Scientist: The target is a bAvd-like domain-containing protein, with this sequence: MTRDEFVNPQDLAIVEKFEKAVAYLYPIFQRCPRSHSVLRDRLIGLLFDQVGFLYQAAKSKQASKLYAADANLATLRFWLRFASSPDLKFLSHHQHKVALRHIAEAGSMLGQWIKSAKGNGRSGS

The starting minibinder is: SDEDNLSPEEIEILRAMVAYIQHQMGVDLSPEQQRALLRFMARQGDAVYNMTPDEVYARFRRSQ

Computed backbone of the complex, before any changes:
């Protein structure tokens, strides 16, 4: 039964959820001063890579792809904090908090996905 | 309580962080423990947003 499903609907829910994060963050990153272009490019890369890792996890159904997605999310969280530092102010405090909500929501869903993949395999929907 | 000083937006951010911390630390907190963690984070003020899940949880554990 599960082998007949290409992508579990719950797997797509995390991608759709993270799309809202992309919609929020991408315009912000595009507005950054040119003096911070290295950080901007890194943040955009991490943001886009997150979508790629989530799709890879969904299509492959391999736990290792879920761990890669989780690691990339943690890396994105770190650089967002750096970007909001008083010295840079690339992100405002409010923008950082909103970004963290998106990170936490996606991270929670990913964590449940990892737990399911480790313990009991995937349930068919 | 400390939650009374937070906007609805801030409360939702902290609720999301509680769930995220549970999964990152691999722990299953009771509803009471989840509320305690949320209150702990509220007491940290804006500093909590600069902590990793590991840092928040370690400090929470010491405070209990």
């Amino acid at each position: 039964m599960t082998r007949d499903e290409f992508v579990n609907p719950q797997d797509l829910a995390i991608v759709e959820k993270f799309e809202k994060a992309v919609a929020y963050l991408y315009p912000i990153f595009q507005r950054c001063p040119r003096s911070h272009s290295v950080l901007r490019d890194r943040l955009i890369g991490l943001l886009f890579d997150q979508v790629g890792f989530l799709y890879q996890a969904a299509k492959s159904k391999q736990a290792s792809k879920l761990y890669a997605a989780d690691a990339n999310l943690a890396t994105l969280r770190f650089w967002l904090r750096f970007a909001s530092s008083p010295d840079l102010k690339f992100l405002s405090h409010h923008q950082h908090k909103v970004a963290l909500r998106h990170i936490a929501e996606a991270g929670s869903m990913l964590g449940q996905w990892i737990k399911s993949a480790k313990g009991n395999g995937r349930s068919g929907s | 309580s400390d939650e009374d000083n937070l906007s609805p937006e801030e409360i939702e951010i902290l609720r999301a962080m509680v769930a995220y911390i549970q999964h990152q630390m691999g722990v299953d907190l009771s509803p009471e423990q989840q509320r305690a963690l949320l209150r702990f984070m509220a007491r940290q003020g804006d500093a909590v947003y600069n902590m990793t899940p590991d840092e928040v949880y370690a400090r929470f554990r010491r405070s209990q």

Colleague: All structures and binding effects here are predicted, not measured.

Scientist: The binder's Met17 only grazes the target's Ala104. I'm curious whether Met17→Val is predicted to leave the target bound more firmly.

Colleague: No, far less firmly. The binder settles in a different orientation, with Val17 against target Trp79. A short, β-branched side chain may suit this part of helix 1 poorly. The starting design remains the parent, the best so far.

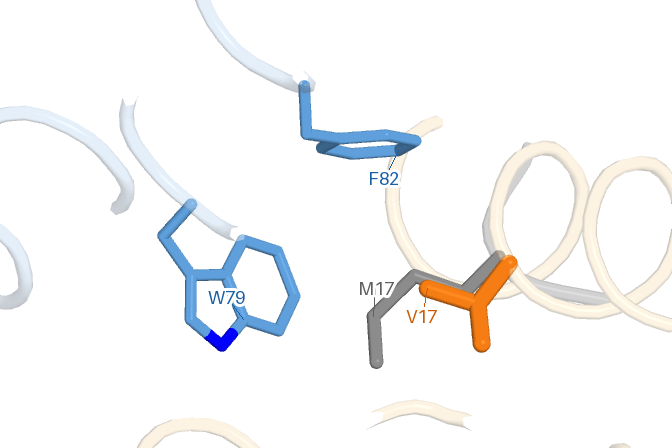
Met17→Val is overlaid near target Trp79 and Phe82, with the old side chain gray, the new one orange and target residues blue. In every panel, a dashed line is a polar contact in that particular model; the discussion ignores those that don't recur across predictions.

Scientist: Binder Ala16 brushes target Arg101, Ala104 and Glu105, and Ala19 brushes Ser108. Binder Asp28 forms a salt bridge with Lys115, while Tyr49 rests on Lys97 and Leu100. Will Ala16→Ser, Ala19→Gly, Asp28→Glu and Tyr49→Leu let it engage more strongly?

Colleague: No, predicted binding is much weaker, and no reliable bound arrangement emerges. Losing the aromatic ring or loosening helix 1 could be responsible, but these replacements can't be judged separately.

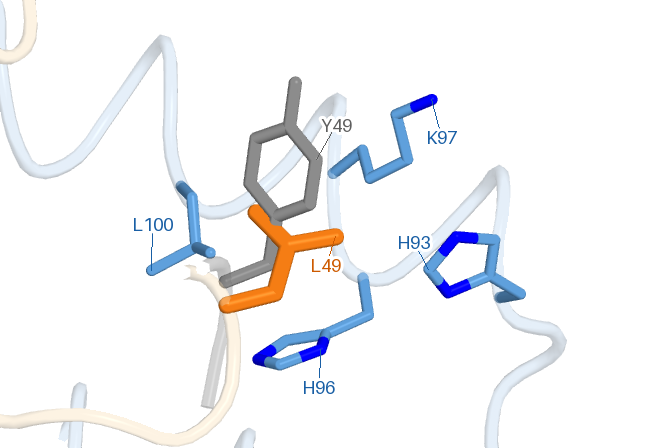
Tyr49→Leu is overlaid beside target His93, His96, Lys97 and Leu100.

Scientist: Glu10, in the binder's first helix, pairs with target Lys97. Does Glu10→Asp improve binding?

Colleague: Yes, predicted binding goes up, and Asp10 enters the parent. It makes the same salt bridge, so the contacts alone don't explain the gain. Perhaps the shorter side chain gives up less freedom when it pairs.

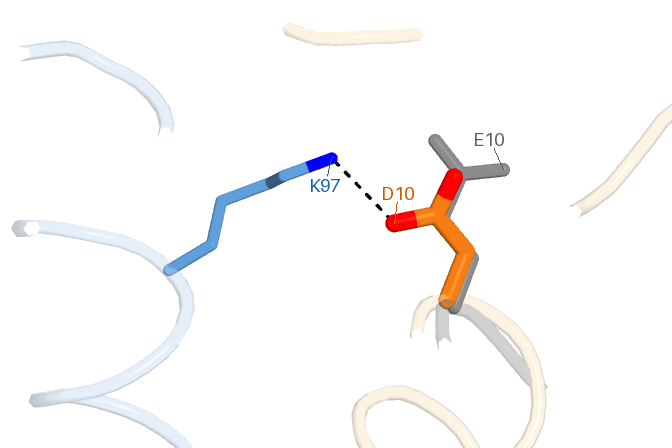
Glu10→Asp is shown with target Lys97.

Scientist: Binder Tyr20 hydrogen-bonds to target Arg77 and lies against it, Ile103, Ala104 and Gly107. Binder Asp46 hydrogen-bonds to His93, Ala19 skims Ser108, and Tyr49 covers Lys97 and Leu100. Do Ala19→Thr, Tyr20→Thr, Asp46→Ser and Tyr49→Gln give a firmer hold?

Colleague: No, the computed hold is far weaker, without a dependable placement on the target. Exchanging both aromatic rings for smaller polar groups probably removes important packing, though no single replacement can be blamed.

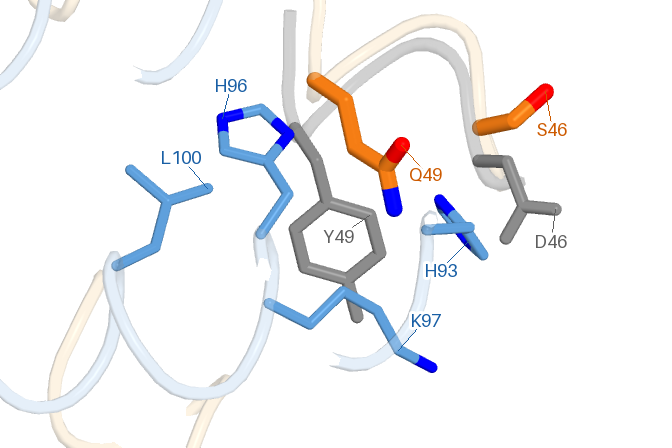
Tyr49→Gln and Asp46→Ser are overlaid near target His93, Lys97 and Leu100.

Scientist: Binder His23 meets target Ser108, Gly111 and Gln112, Gln24 hydrogen-bonds to Asp70, and Ala16 and Ala19 make their light contacts. Will Ala16→Met, Ala19→Leu, His23→Lys and Gln24→Ala strengthen engagement?

Colleague: No, it is predicted to weaken sharply, and the binder's position becomes uncertain. Bulky groups in place of the alanines might crowd the target helix, and lost polar contacts could add to the cost.

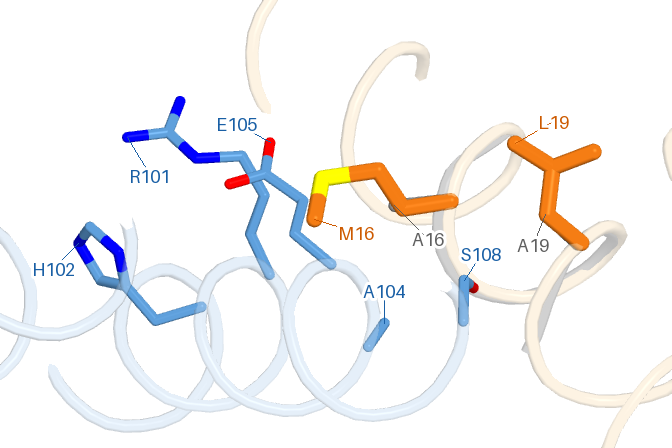
Ala16→Met and Ala19→Leu are overlaid near target Arg101, Ala104, Glu105 and Ser108.

Scientist: Binder Ile13 leans on target Lys97 and Arg101, and Tyr20 spans the patch from Arg77 to Gly107. Do Ile13→Val and Tyr20→Gln make it bind better?

Colleague: No, modelled binding is much worse. Val13 keeps only Lys97, Gln20 keeps only Ala104, and binder Asp28 loses its bridge to Lys115. The smaller side chains probably cover too little surface to seat helix 1 well.

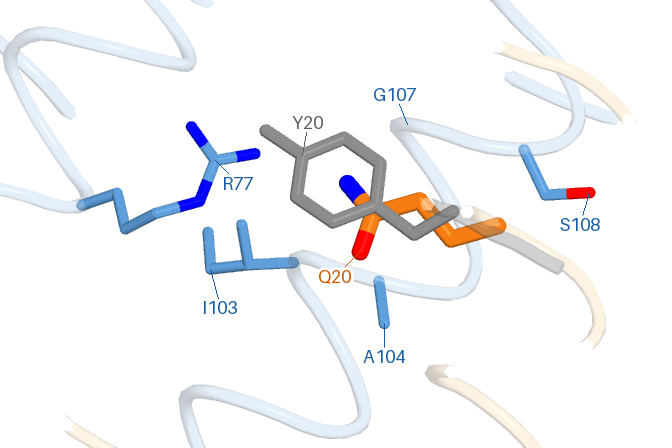
Tyr20→Gln is shown with target Arg77, Ile103, Ala104 and Gly107.

Scientist: Binder Glu9 scarcely reaches target His94 and Val98. I wonder whether Glu9→Gln leaves the target more firmly bound.

Colleague: No, far less firmly in the prediction, which finds no trustworthy docking. Such faint contacts don't explain that. The negative charge may matter at longer range, since this target face is rich in lysine and arginine.

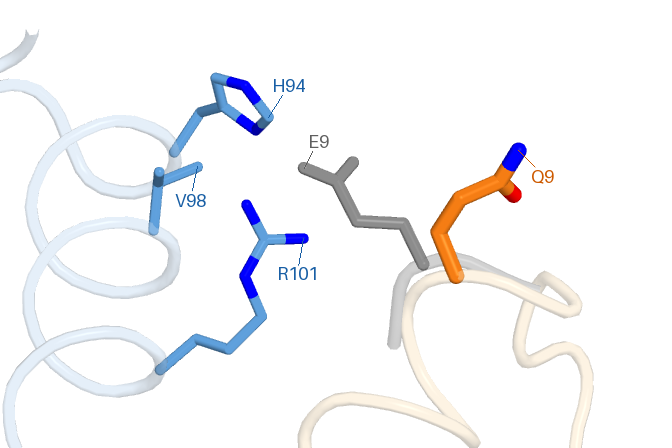
Glu9→Gln is overlaid near target His94, Val98 and Arg101.

Scientist: Will Tyr20→Lys alone, replacing the ring that lies on target Arg77, Ile103, Ala104 and Gly107, let the binder engage more strongly?

Colleague: No, it is expected to engage much less strongly, with no well-defined complex. Lysine lacks the broad, flat face and would bring positive charge near Arg77, so both shape and charge probably count against it.

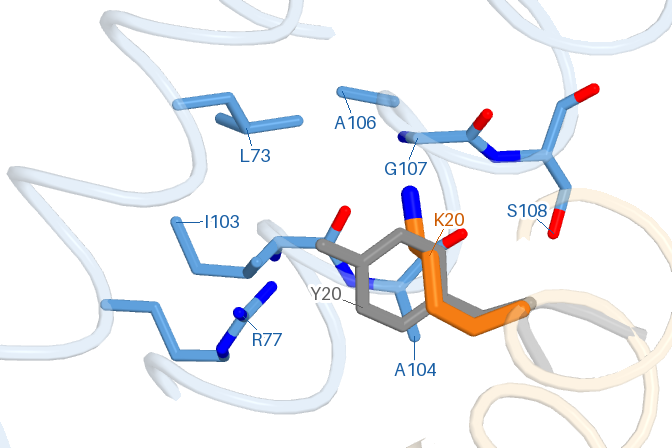
Tyr20→Lys is overlaid among target Leu73, Arg77, Ile103, Ala104 and Gly107.

Scientist: Binder Met17 and Ala19 just brush target Ala104 and Ser108, respectively. Do Met17→Gln and Ala19→Gly improve binding?

Colleague: Yes, predicted binding rises, and both join the parent. Gln17 rests on target Leu100 and hydrogen-bonds to its backbone, while the Gly19 backbone bonds to Ser108. Binder Ala16 now presses on Arg101, and the binder's Met51 backbone bonds to Arg77, though Tyr20 loses its Arg77 hydrogen bond and Ile103 packing. The new polar contacts plausibly outweigh those losses, but the credit belongs to the pair.

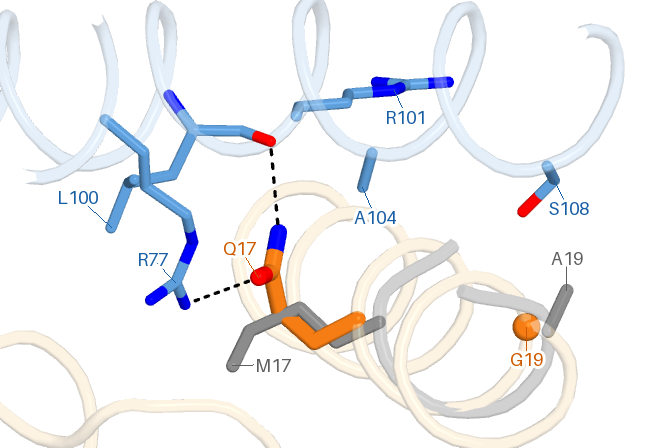
Met17→Gln and Ala19→Gly are shown with target Arg77, Leu100, Ala104 and Ser108.

Scientist: Binder Ile13 contacts target Lys97 and Arg101, Gln24 bonds to Asp70, Asp28 pairs with Lys115, and Tyr49 covers Lys97 and Leu100. Is the hold firmer with Ile13→Val, Gln24→Phe, Asp28→Tyr and Tyr49→Glu?

Colleague: No, the predicted hold is far looser, and the binder can't be placed reliably. This step removes a salt-bridging charge and trims two packing side chains, any of which might contribute.

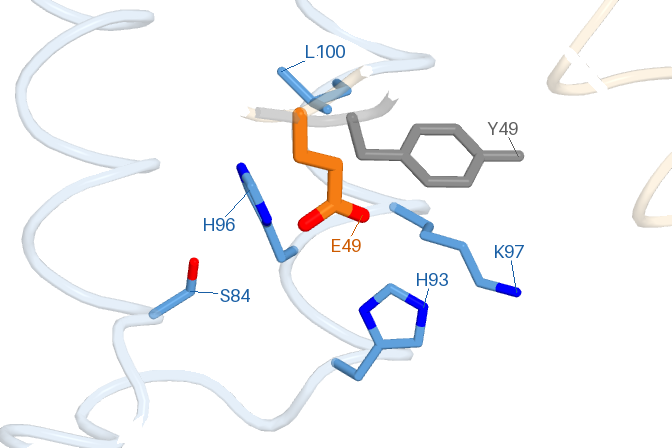
Tyr49→Glu is overlaid near target His93, Lys97 and Leu100.

Scientist: Binder Asp10 and Asp28 pair with target Lys97 and Lys115, while Ala16 sits on Arg101 and His23 on Gly111. Will Asp10→Glu, Ala16→Leu, His23→Met and Asp28→Trp strengthen engagement?

Colleague: No, computed engagement is much weaker. Glu10 keeps the bridge, Met23 keeps Gly111, and Leu16 adds target Glu105. But Trp28 finds no lasting partner, binder Gln17 loses its Leu100 packing, and Gly19 loses its Ser108 bond. The missing Lys115 bridge is a likely cost, as is undoing the favorable Asp10.

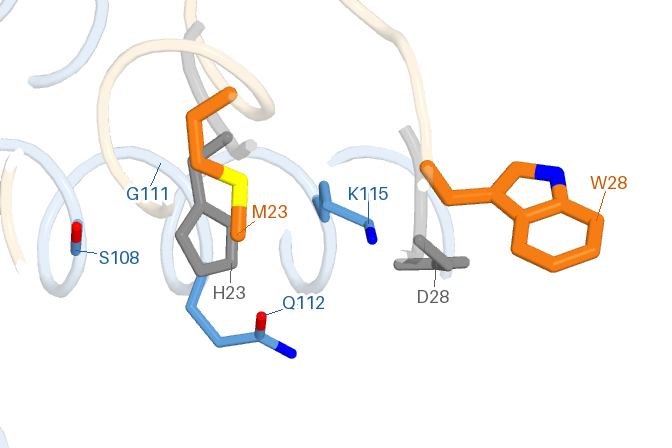
His23→Met and Asp28→Trp are shown with target Gly111, Gln112 and Lys115.

Scientist: Ala47, in the binder's third helix, has no consistent target contact. Does Ala47→Glu make it bind better?

Colleague: No, predicted binding stays about the same, so the parent keeps alanine. Glu47 has no stable partner either, suggesting that extra negative charge doesn't help just anywhere.

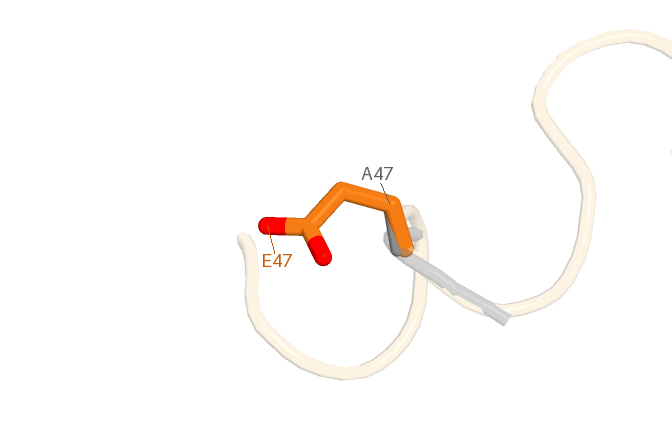
Ala47→Glu is shown with no target residue close enough to draw.

Scientist: Binder Glu12 lightly touches target Arg101. I'd like to know whether Glu12→Gln holds the target more firmly.

Colleague: No, about as firmly in the model, and Glu12 stays. Gln12 makes the same glancing contact. This charge appears dispensable, unlike Glu9's, although both residues lie at the edge of the interface.

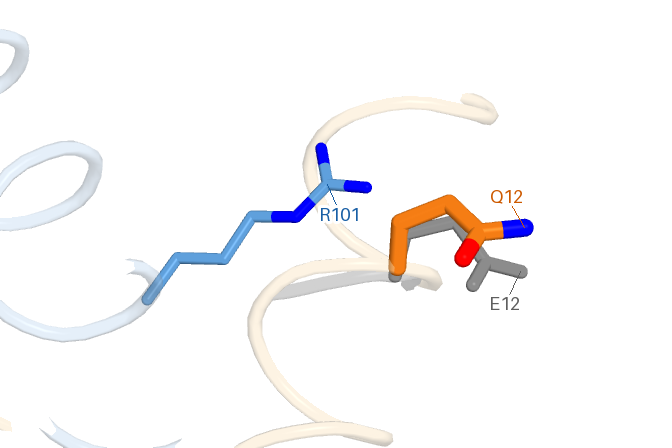
Glu12→Gln is shown beside target Arg101.

Scientist: Binder Asp10 pairs with target Lys97, Ile13 lies against Lys97 and Arg101, Gly19 bonds to Ser108, and Thr52, in a loop, skims Arg77 and Arg81. Will Asp10→Tyr, Ile13→Asp, Gly19→Phe and Thr52→Tyr give stronger engagement?

Colleague: No, far weaker by prediction, with no credible bound position. Plausible causes include the lost salt bridge, lost hydrophobic packing at position 13, and a large ring where glycine allows a close approach.

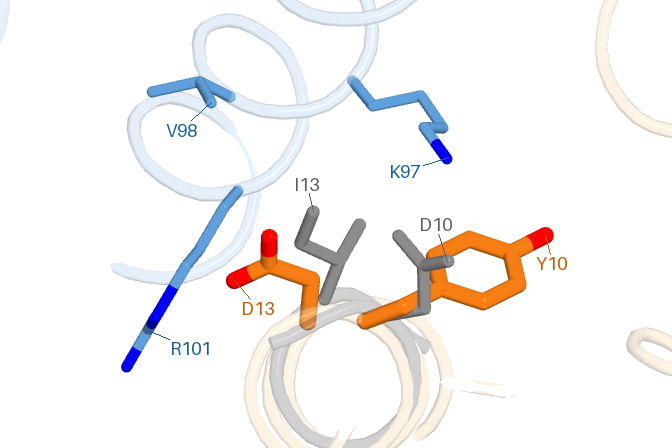
Ile13→Asp and Asp10→Tyr are overlaid near target Lys97, Val98 and Arg101.

Scientist: Binder Gln24 bonds to target Asp70, and Tyr49 covers Lys97 and Leu100. The binder's Met25 and Asp54 have no regular target partners. Do Gln24→Arg, Met25→Gln, Tyr49→Phe and Asp54→Glu improve binding?

Colleague: Yes, modelled binding improves, and all four are carried forward. Phe49 retains the ring's contacts, Arg24 merely grazes target Ala74, and Gln25 and Glu54 remain unengaged. Elsewhere, binder Tyr20 regains Ile103, His23 meets Asp70, and Asp46 forms a salt bridge with Lys97. Binder Ala16 and Gln17 lose their packing, and Gly19 its Ser108 bond. The binder may be seated better overall, but no one replacement is isolated as the cause.

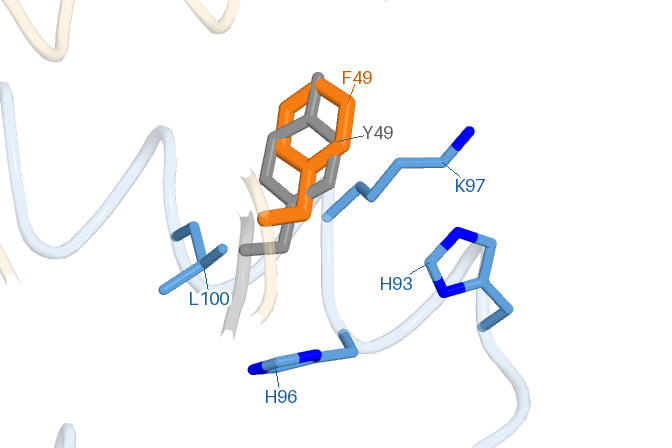
Tyr49→Phe is shown with target His93, His96, Lys97 and Leu100.

Scientist: With binder Phe49 resting on target Lys97 and Leu100, I'm curious whether Phe49→Leu gives a firmer hold than the parent's.

Colleague: No, the predicted hold is much weaker. Leu49 still reaches both residues and adds target His93, but binder Asp46 loses its bridge to Lys97. An aromatic ring probably supports this patch in a way that hydrophobicity alone can't.

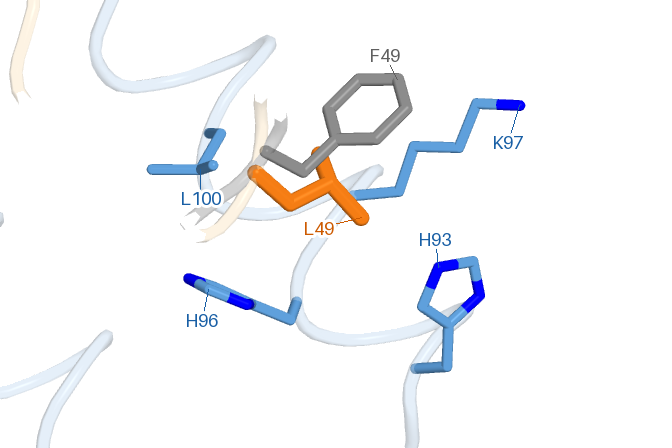
Phe49→Leu is shown beside target His93, Lys97 and Leu100.

Scientist: Binder Tyr20 now lies on target Ile103, Ala104 and Gly107, with a backbone hydrogen bond to Ser108. Will Tyr20→Phe let it engage more strongly?

Colleague: No, less strongly according to the prediction, so tyrosine stays. Phe20 keeps those contacts and adds target Arg77, but binder His23 loses its Asp70 packing and Met51 its backbone bond to Arg77. The parent's hydroxyl has no evident target partner, so its benefit may be indirect.

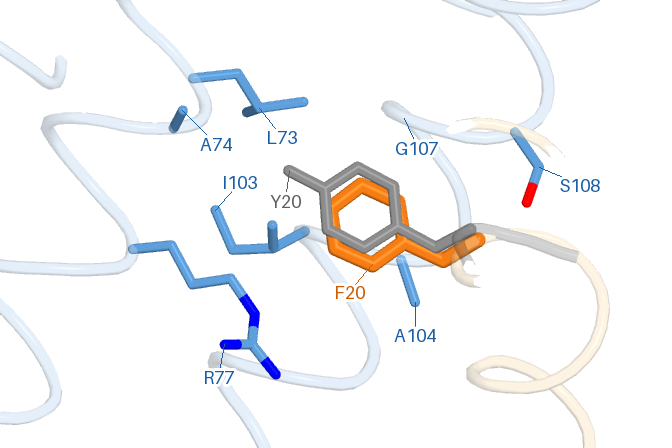
Tyr20→Phe is shown with target Arg77, Ile103, Ala104, Gly107 and Ser108.

Scientist: Which design comes out best overall?

Colleague: The one carrying Glu10→Asp, Met17→Gln, Ala19→Gly, Gln24→Arg, Met25→Gln, Tyr49→Phe and Asp54→Glu. It is predicted to bind far better than the start, with a confidently modelled interface.

Its sequence is: SDEDNLSPEDIEILRAQVGYIQHRQGVDLSPEQQRALLRFMARQGDAVFNMTPEEVYARFRRSQ

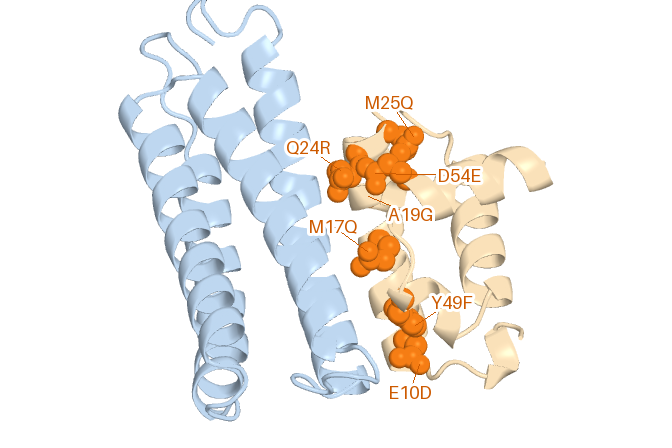
The whole final complex shows the target in pale blue and the binder in pale orange, with side chains that differ from the start as orange spheres.

Scientist: What does this target want from a binder?

Colleague: The predictions favor two aromatic anchors: Tyr20 over target Ile103, Ala104 and Gly107, and Phe49 against target Lys97 and Leu100. Binder Ile13 adds nonpolar packing on Lys97 and Arg101, as Pro53 does on Arg77.

Around these, they favor well-placed acids: binder Asp10 and Asp46 at target Lys97, Asp28 at target Lys115, and Glu9 at the rim. Hydrogen bonds complete the interface, from binder Gln17 to target Arg77 and the Leu100 backbone, His23 to Asp70, Asp46 to His93, and the Met51 backbone to Arg77.

They most clearly disfavor lysine at binder position 20, leucine at 49, valine at 17 and glutamine at 9, with a smaller penalty for phenylalanine at 20. Keeping positions 16 and 19 small and preserving Asp28 also looks prudent, though that evidence comes only from combined replacements.